# Designing a nanobody against the Doc toxin

The target is the bacterial Doc toxin (death on curing protein): MKVIYTEQSLDSLEESLHFLIEEQELPLEKVLAIKTQLLDRADSLVTYSKTGQIEEYLEHLDKEHRRLIEGYFKIIYRIEGELIYITDFFDTRQNPEKMKG

The starting nanobody, numbered sequentially along its chain: ELQLVESGGGLVQAGGSLTVSCAASGFTFKYYILHWSRQAPGKERELVATIISEGNIEYADTVKGRFTISRDNAKNTLYLQMNSLKPEDTAMYYCARSTLLRLDEYYWGQGTQVTVSG

Modelled complex:
Amino acid sequence: MKVIYTEQSLDSLEESLHFLIEEQELPLEKVLAIKTQLLDRADSLVTYSKTGQIEEYLEHLDKEHRRLIEGYFKIIYRIEGELIYITDFFDTRQNPEKMKG
Amino acid sequence: ELQLVESGGGLVQAGGSLTVSCAASGFTFKYYILHWSRQAPGKERELVATIISEGNIEYADTVKGRFTISRDNAKNTLYLQMNSLKPEDTAMYYCARSTLLRLDEYYWGQGTQVTVSG
Repeated sequence: MKVIYTEQSLDSLEESLHFLIEEQELPLEKVLAIKTQLLDRADSLVTYSKTGQIEEYLEHLDKEHRRLIEGYFKIIYRIEGELIYITDFFDTRQNPEKMKG
Repeated sequence: ELQLVESGGGLVQAGGSLTVSCAASGFTFKYYILHWSRQAPGKERELVATIISEGNIEYADTVKGRFTISRDNAKNTLYLQMNSLKPEDTAMYYCARSTLLRLDEYYWGQGTQVTVSG
């Protein structure tokens, strides 16, 4: 199994981390810790790829998107053969319609 | 096309002041961490200043109190105001960008020469 970060997921994460700094005024050290926790959790899928539950909000895409919960974030992914695609890092405080698959 | 273009370098006397600028294009400027680095002849490149936002600025100890980094997101421009210049500040000055996800992966400009005499 190999984890692949989509450009979409990395863009989402970058924007969310900047929002934590700019709008929520979290200390930089805290934001970098959140980044590390999210990336470590996503990387763990190489061993435990089916640990995430089916993400009901993305069922309309019909690709069996799954999610992990880490803090206020959902890590959205799908499995395709030996590849695990991370499609979003979604801040659950946003409108669920912004979630990407 | 992604570009970082430095300008404003030149020759200045010790104790003087100089502002260098970096014009950015080809990316969404406000979403990037911006840096000034410098490289003196025969030395390794060193970070001089980093700006994430107005509340998140870092300086090298060698320039604290003399240099001020700022950014104008409306003009996609990064600035370095250098005061109380010393001969040791003589270097090629580079602007750079990175991201929170990849703090140590820099995209560099071409550089502008600052020479401090005296």

All structures and outcomes here are computed predictions, and none has been checked by experiment.

## Round 1

What happens when the binder takes the substitution Tyr31Asn in CDR1?

Result: Predicted binding is improved. Asn31 keeps the backbone hydrogen bond that tyrosine makes to target His18 and adds contact with target Glu15. A small polar side chain may suit this polar stretch of helix. The design becomes the running best.

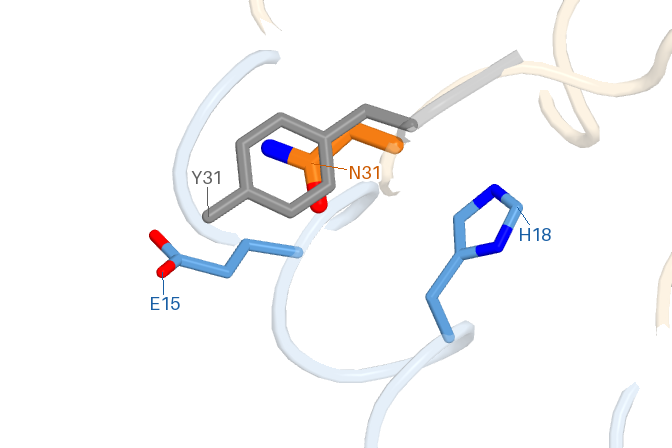
Tyr31Asn is shown near target Glu15 and His18, with the old side chain gray, the new one orange and target residues blue. Each close-up shows one of several predicted models, with close polar atoms joined by dashes; the text follows the consensus of the predictions, so the two can differ.

## Round 2

How does the binder fare with Asn56Ser in CDR2 and Thr99Gln in CDR3?

Result: Computed binding goes down sharply, and both substitutions are dropped. Beforehand, Thr99 rests against target Glu14 and Asn56 grazes target Ile21 and Leu28; afterward, the binder cannot be placed reliably. The longer glutamine may crowd the helix, but the two effects cannot be separated.

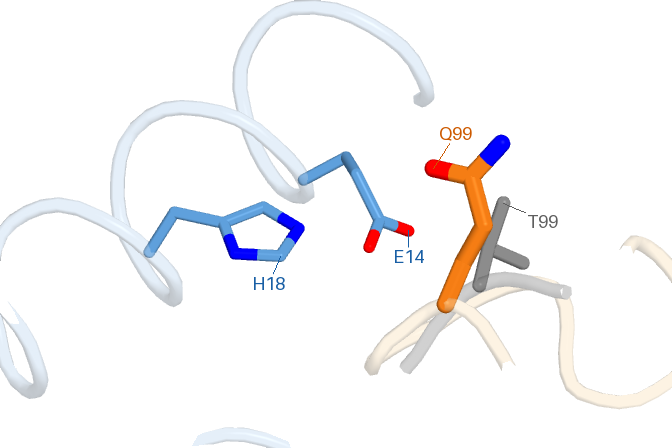
Thr99Gln is shown with target Glu14 and His18.

## Round 3

What would you expect from Asn31Ser in CDR1 with Leu101Pro in CDR3?

Result: This is expected to be a much weaker binder, and it is set aside. In the running best, Leu101 contacts target Leu10, Leu13, Glu14 and Lys35 and makes a backbone hydrogen bond to Glu14. The variant has no dependable binding geometry. Proline lacks a backbone NH and could break that bond, while serine may disturb the contacts at position 31.

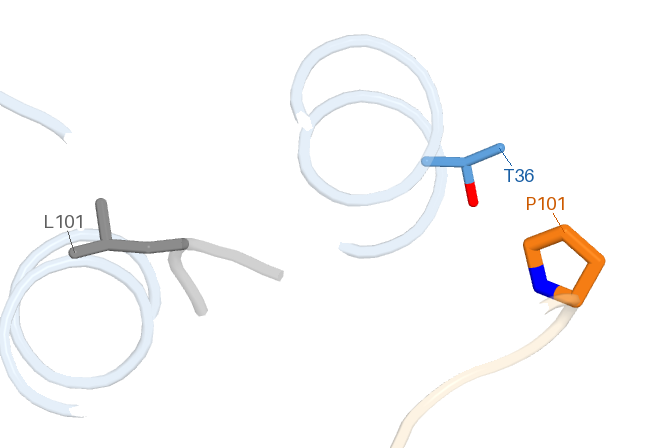
Leu101Pro is shown near target Thr36, with the old binder laid onto the new pose.

## Round 4

Does moving a side-chain branch, with Leu101Ile in CDR3, matter?

Result: Predicted binding is essentially unchanged, so Leu101 stays. Isoleucine keeps the contacts with target Leu10, Leu13 and Glu14, including the backbone hydrogen bond, but loses Lys35. Meanwhile, binder Leu103 settles against target Leu32. Either isomer seems able to cover this largely hydrophobic patch.

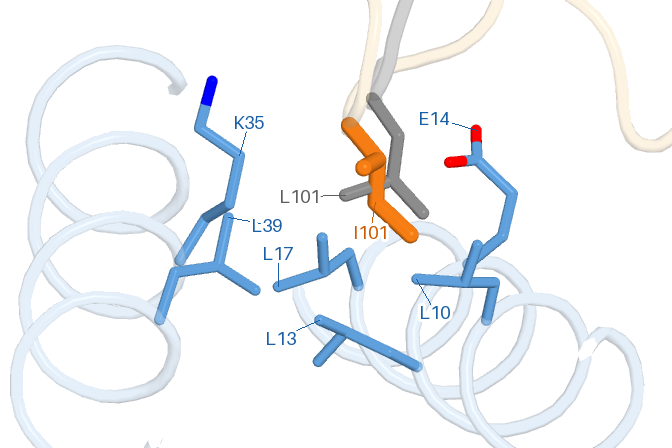
Leu101Ile is shown among target Leu10, Leu13, Glu14 and Lys35.

## Round 5

What do two aspartates do, Ser53Asp in CDR2 and Leu100Asp in CDR3?

Result: The predicted effect is strongly negative, and neither is kept. Originally, Ser53 meets target Glu22, while Leu100 lies against target Leu17, His18 and Ile21 and forms backbone hydrogen bonds to Glu14 and Lys35. The variant's placement is uncertain. Plausibly, it suffers from both lost hydrophobic packing and new negative charge beside the target's glutamates.

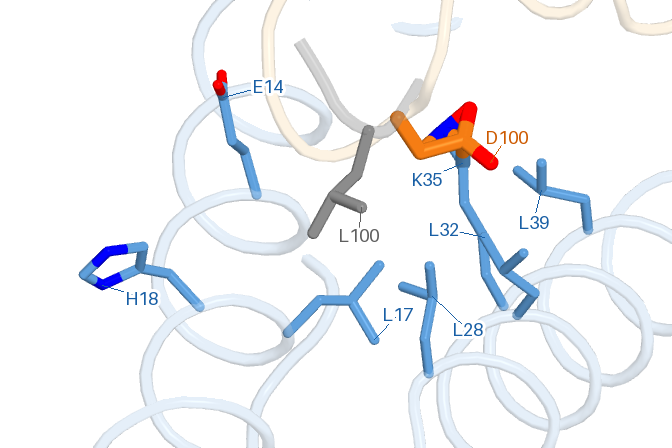
Leu100Asp is shown with target residues including Glu14, Leu17, His18 and Lys35.

## Round 6

What follows from Glu58Lys in CDR2 and Tyr106Phe in CDR3?

Result: Computed binding stays about level, and the running best stands. Neither position touches the target consistently, before or after, which may be why even a charge reversal is tolerated.

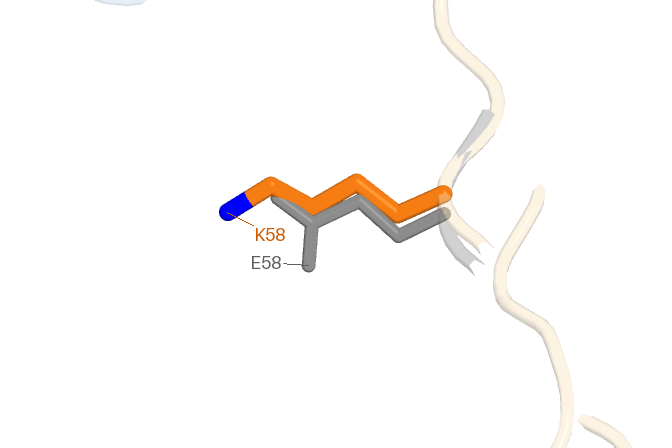
Glu58Lys is shown with no target residue close enough to draw.

## Round 7

Suppose Tyr32His in CDR1 accompanies Leu101Ile in CDR3: which way does the prediction go?

Result: The pair is expected to enhance affinity, and both join the running best. His32, like tyrosine, only brushes target His18, and Ile101 again gives up target Lys35 while keeping its other contacts. Since Leu101Ile alone is neutral in round 4, His32 seems to contribute, by itself or jointly with isoleucine. The contacts do not show how.

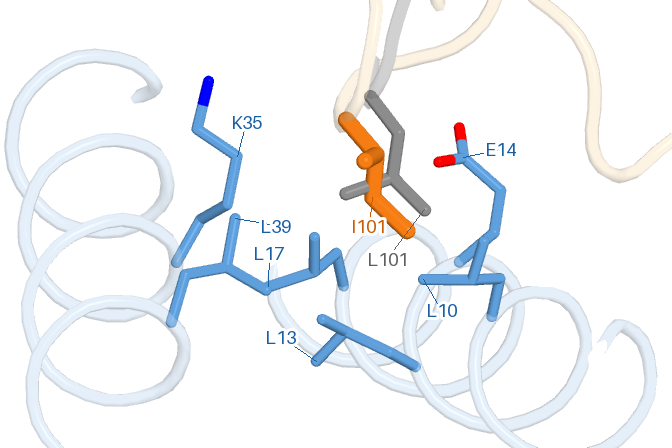
Leu101Ile is shown beside target Leu10, Leu13, Glu14 and Lys35.

## Round 8

What about Gly55Arg in CDR2 with Asp104Thr in CDR3?

Result: Computed binding goes up, and both substitutions are carried forward. Gly55 has no lasting contact, whereas Arg55 lies against Glu25 in a target loop, forms a salt bridge with it and hydrogen-bonds to the backbone of target Ile21. Position 104 has no steady contact in either form. A long, positive side chain reaching an acidic patch is the likelier explanation, though Arg55 is not introduced alone.

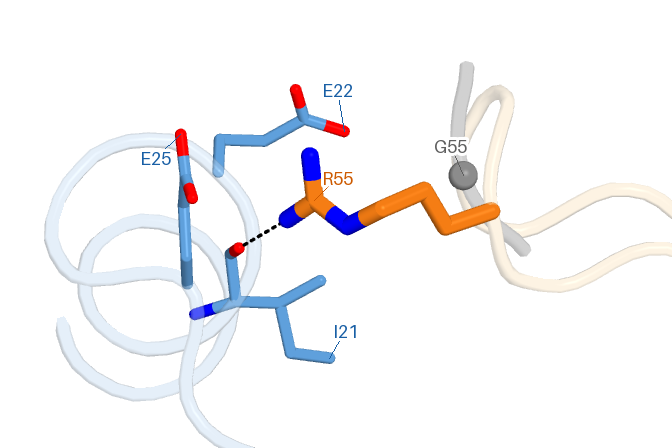
Gly55Arg is shown with target Ile21, Glu22 and Glu25.

## Round 9

How does the design respond to Glu58Tyr in CDR2 and Ile101Leu in CDR3?

Result: Predicted binding is reduced, so neither is adopted. Tyr58 gains a faint contact with target Leu28, and Leu101 recovers target Lys35. However, binder Arg55 loses its hydrogen bond to target Ile21 and its packing against Glu25, which may outweigh those gains.

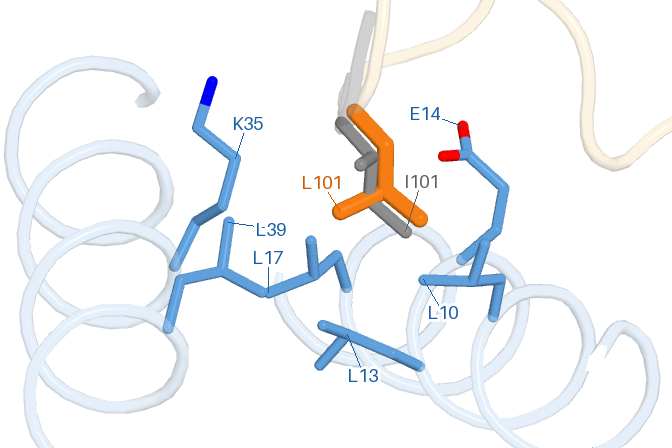
Ile101Leu is shown among target Leu10, Leu13, Glu14 and Lys35.

## Round 10

What is your guess for Ile52Asn in CDR2 with Arg102Val in CDR3?

Result: The pair is expected to reduce affinity greatly and is discarded. In the running best, Ile52 sits against target Leu28 and Arg102 skims target Leu10; the variant yields no trustworthy complex. A polar asparagine would probably be a poor partner for Leu28, although losing the arginine could also matter.

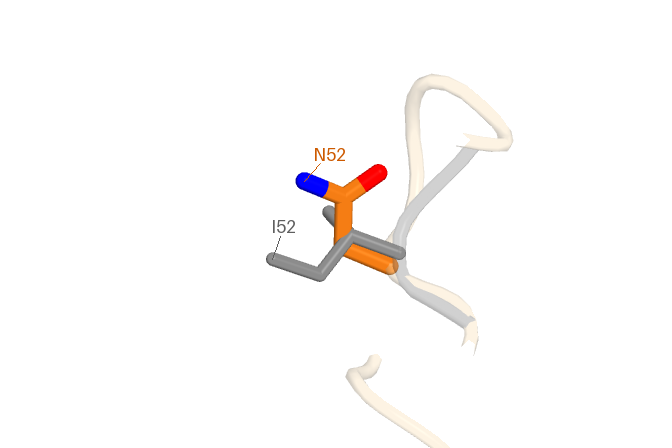
Ile52Asn is shown with the old binder laid onto the new pose and no target residue close enough to draw.

## Round 11

Where do Ser53Met in CDR2 and Leu103Lys in CDR3 take the design?

Result: Computed binding goes down steeply, and the running best is retained. Ser53 only grazes target Ile21 and Glu22, while Met53 presses against both and against His18. Binder Leu100 also gains packing with target Glu14. Lys103, however, loses leucine's light contacts with target Leu32 and Lys35. Repulsion from Lys35 or crowding by methionine is possible, but the contacts alone do not explain so large a fall.

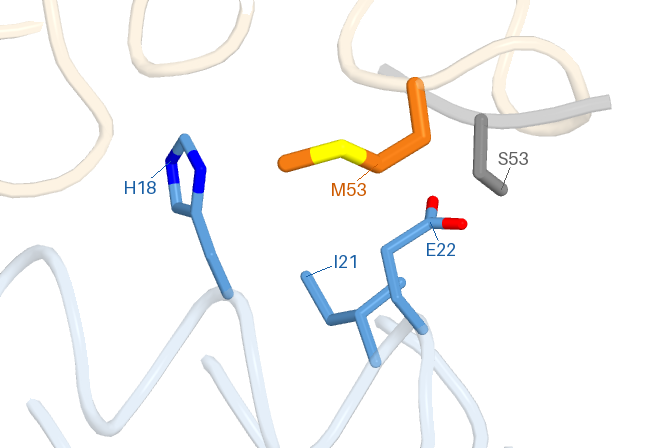
Ser53Met is shown with target His18, Ile21 and Glu22.

## Round 12

What comes of two leucines, Asn56Leu in CDR2 and Ile101Leu in CDR3?

Result: The predicted effect is negative, and both are left behind. Leu56 trades asparagine's light touch on target Ile21 and Leu28 for firmer contact with Leu28, and Leu101 regains target Lys35. Binder Ser53 and Leu103 also settle against target Glu22 and Leu32, respectively. These added contacts do not account for the decline.

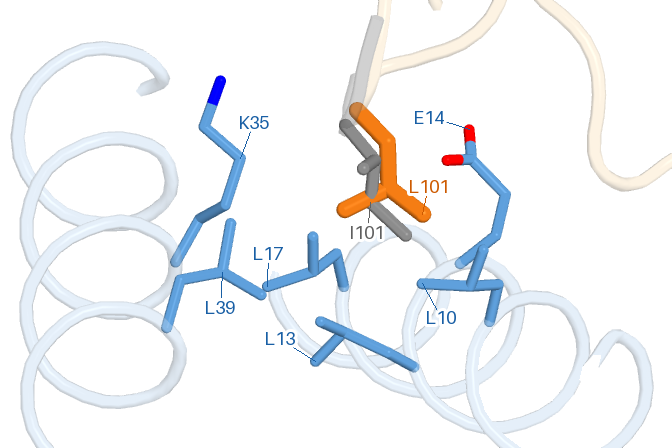
Ile101Leu is shown near target Leu10, Leu13, Glu14 and Lys35.

## Round 13

What does Asn56Val in CDR2 do by itself?

Result: The variant is expected to be a weaker binder, so Asn56 stays. Valine brushes target Ile21 and Leu28 just as asparagine does. Elsewhere, binder Ser53 gains packing with target Glu22, while binder Asn31 loses target Glu15. Perhaps asparagine supports a CDR2 shape that seats the whole binder better.

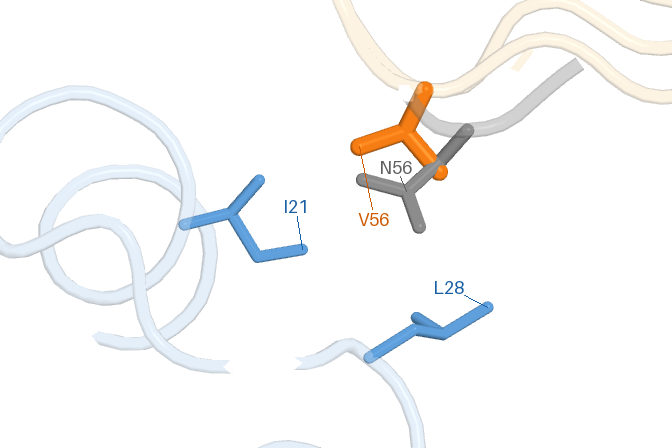
Asn56Val is shown with target Ile21 and Leu28.

## Round 14

What if two arginines are replaced, through Arg55Ile in CDR2 and Arg102His in CDR3?

Result: Computed binding goes down, and both arginines remain. Ile55 loses every steady contact with target Ile21 and Glu25, while His102 keeps a marginal contact with target Leu10. A salt bridge appears between binder framework Arg71 and target Glu22, apparently without making up the loss. This fits a useful role for Arg55, though it does not isolate one.

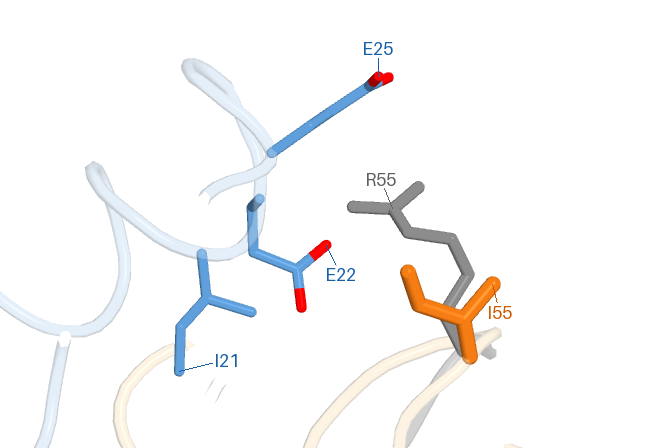
Arg55Ile is shown with target Ile21, Glu22 and Glu25.

## Round 15

How do Ile33His in CDR1 and Ile101Met in CDR3 play out?

Result: Predicted binding is greatly reduced, and the pair is dropped. Before the change, Ile33 lightly touches target His18 and Ile101 covers target Leu10, Leu13 and Glu14. After it, no convincing arrangement of the complex emerges. Flexible methionine may fit the patch poorly, or histidine may unsettle CDR1.

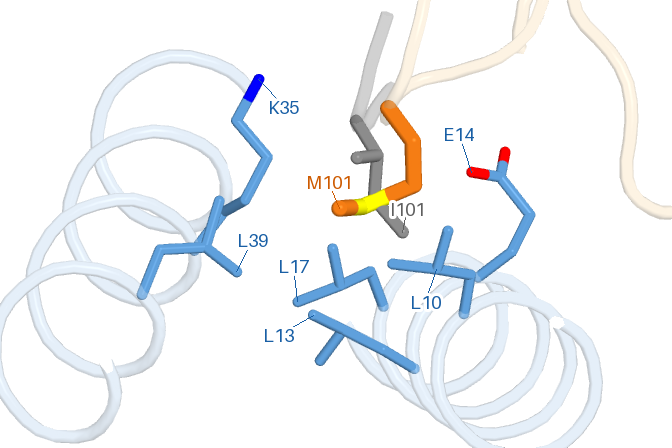
Ile101Met is shown with target residues including Leu10, Leu13 and Glu14.

## Round 16

What happens when Asn56Val in CDR2 is combined with Ile101Leu in CDR3?

Result: The combination is expected to reduce affinity and is not kept. Val56 retains the faint contacts with target Ile21 and Leu28, and Leu101 adds target Lys35. Valine alone is also unfavorable in round 13, so leucine does not appear to rescue it.

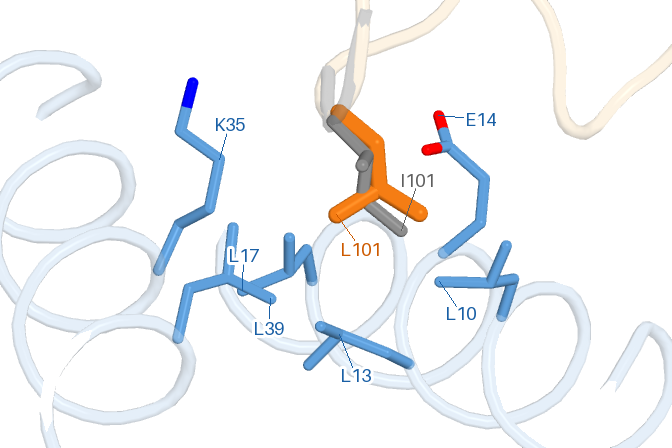
Ile101Leu is shown alongside target Leu10, Leu13, Glu14 and Lys35.

## Round 17

What does restoring tyrosine in CDR1, with Asn31Tyr, do in the present setting?

Result: The predicted effect is negative, so Asn31 stays. Tyr31 keeps both the contact with target Glu15 and the backbone hydrogen bond to His18, and adds packing against His18. The preference matches round 1, but touching Glu15 cannot be its whole explanation, since both residues now do so.

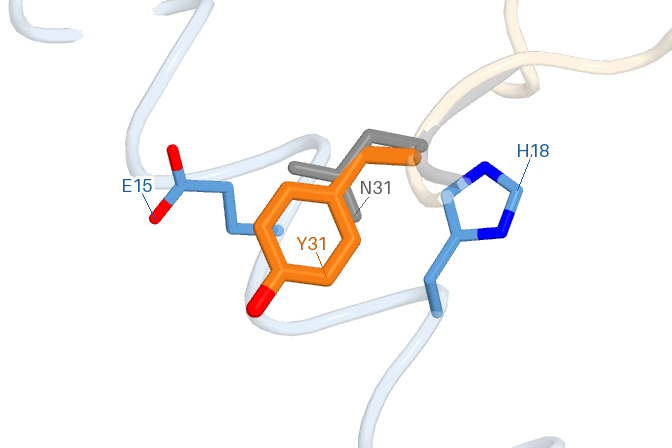
Asn31Tyr is shown with target Glu15 and His18.

## What this target wants from a binder

The best design overall comes from round 8: ELQLVESGGGLVQAGGSLTVSCAASGFTFKNHILHWSRQAPGKERELVATIISERNIEYADTVKGRFTISRDNAKNTLYLQMNSLKPEDTAMYYCARSTLIRLTEYYWGQGTQVTVSG

It carries Tyr31Asn, Tyr32His, Gly55Arg, Leu101Ile and Asp104Thr. It is expected to be a much stronger binder than the starting nanobody, and its interface is predicted with confidence.

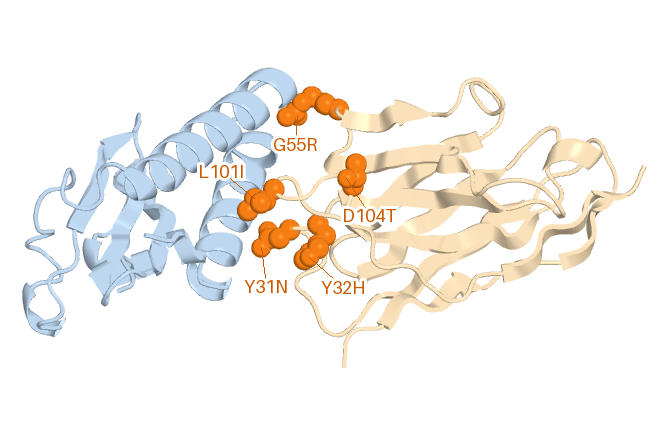
The final complex is shown with the target pale blue, the binder pale orange and side chains that differ from the start as orange spheres.

The predictions favor a hydrophobic stretch of CDR3 laid against the target's helices. Binder Leu100 covers target Leu17, His18 and Ile21, and binder Ile101 covers target Leu10, Leu13 and Glu14. Backbone hydrogen bonds tie both to Glu14, and Leu100 also to Lys35, while the compact binder Thr99 rests on Glu14. Position 101 appears to suit a branched aliphatic residue, with leucine and isoleucine about equal when compared alone.

Around this core, the predictions favor a hydrophobic Ile52 against target Leu28 and a long, positive Arg55 reaching target Glu25 and the Ile21 backbone. They prefer the small, polar asparagine at binder positions 31 and 56, and His32 in company with Ile101.

They disfavor tyrosine at binder position 31 and valine at 56. With less certainty, because these substitutions come in pairs, they argue against acidic residues at 53 and 100, proline or methionine at 101, polar replacements at 33, 52 and 103, and longer side chains at 53 and 99. Extra contact alone is a poor guide, as several variants touch more of the target while their predicted binding falls.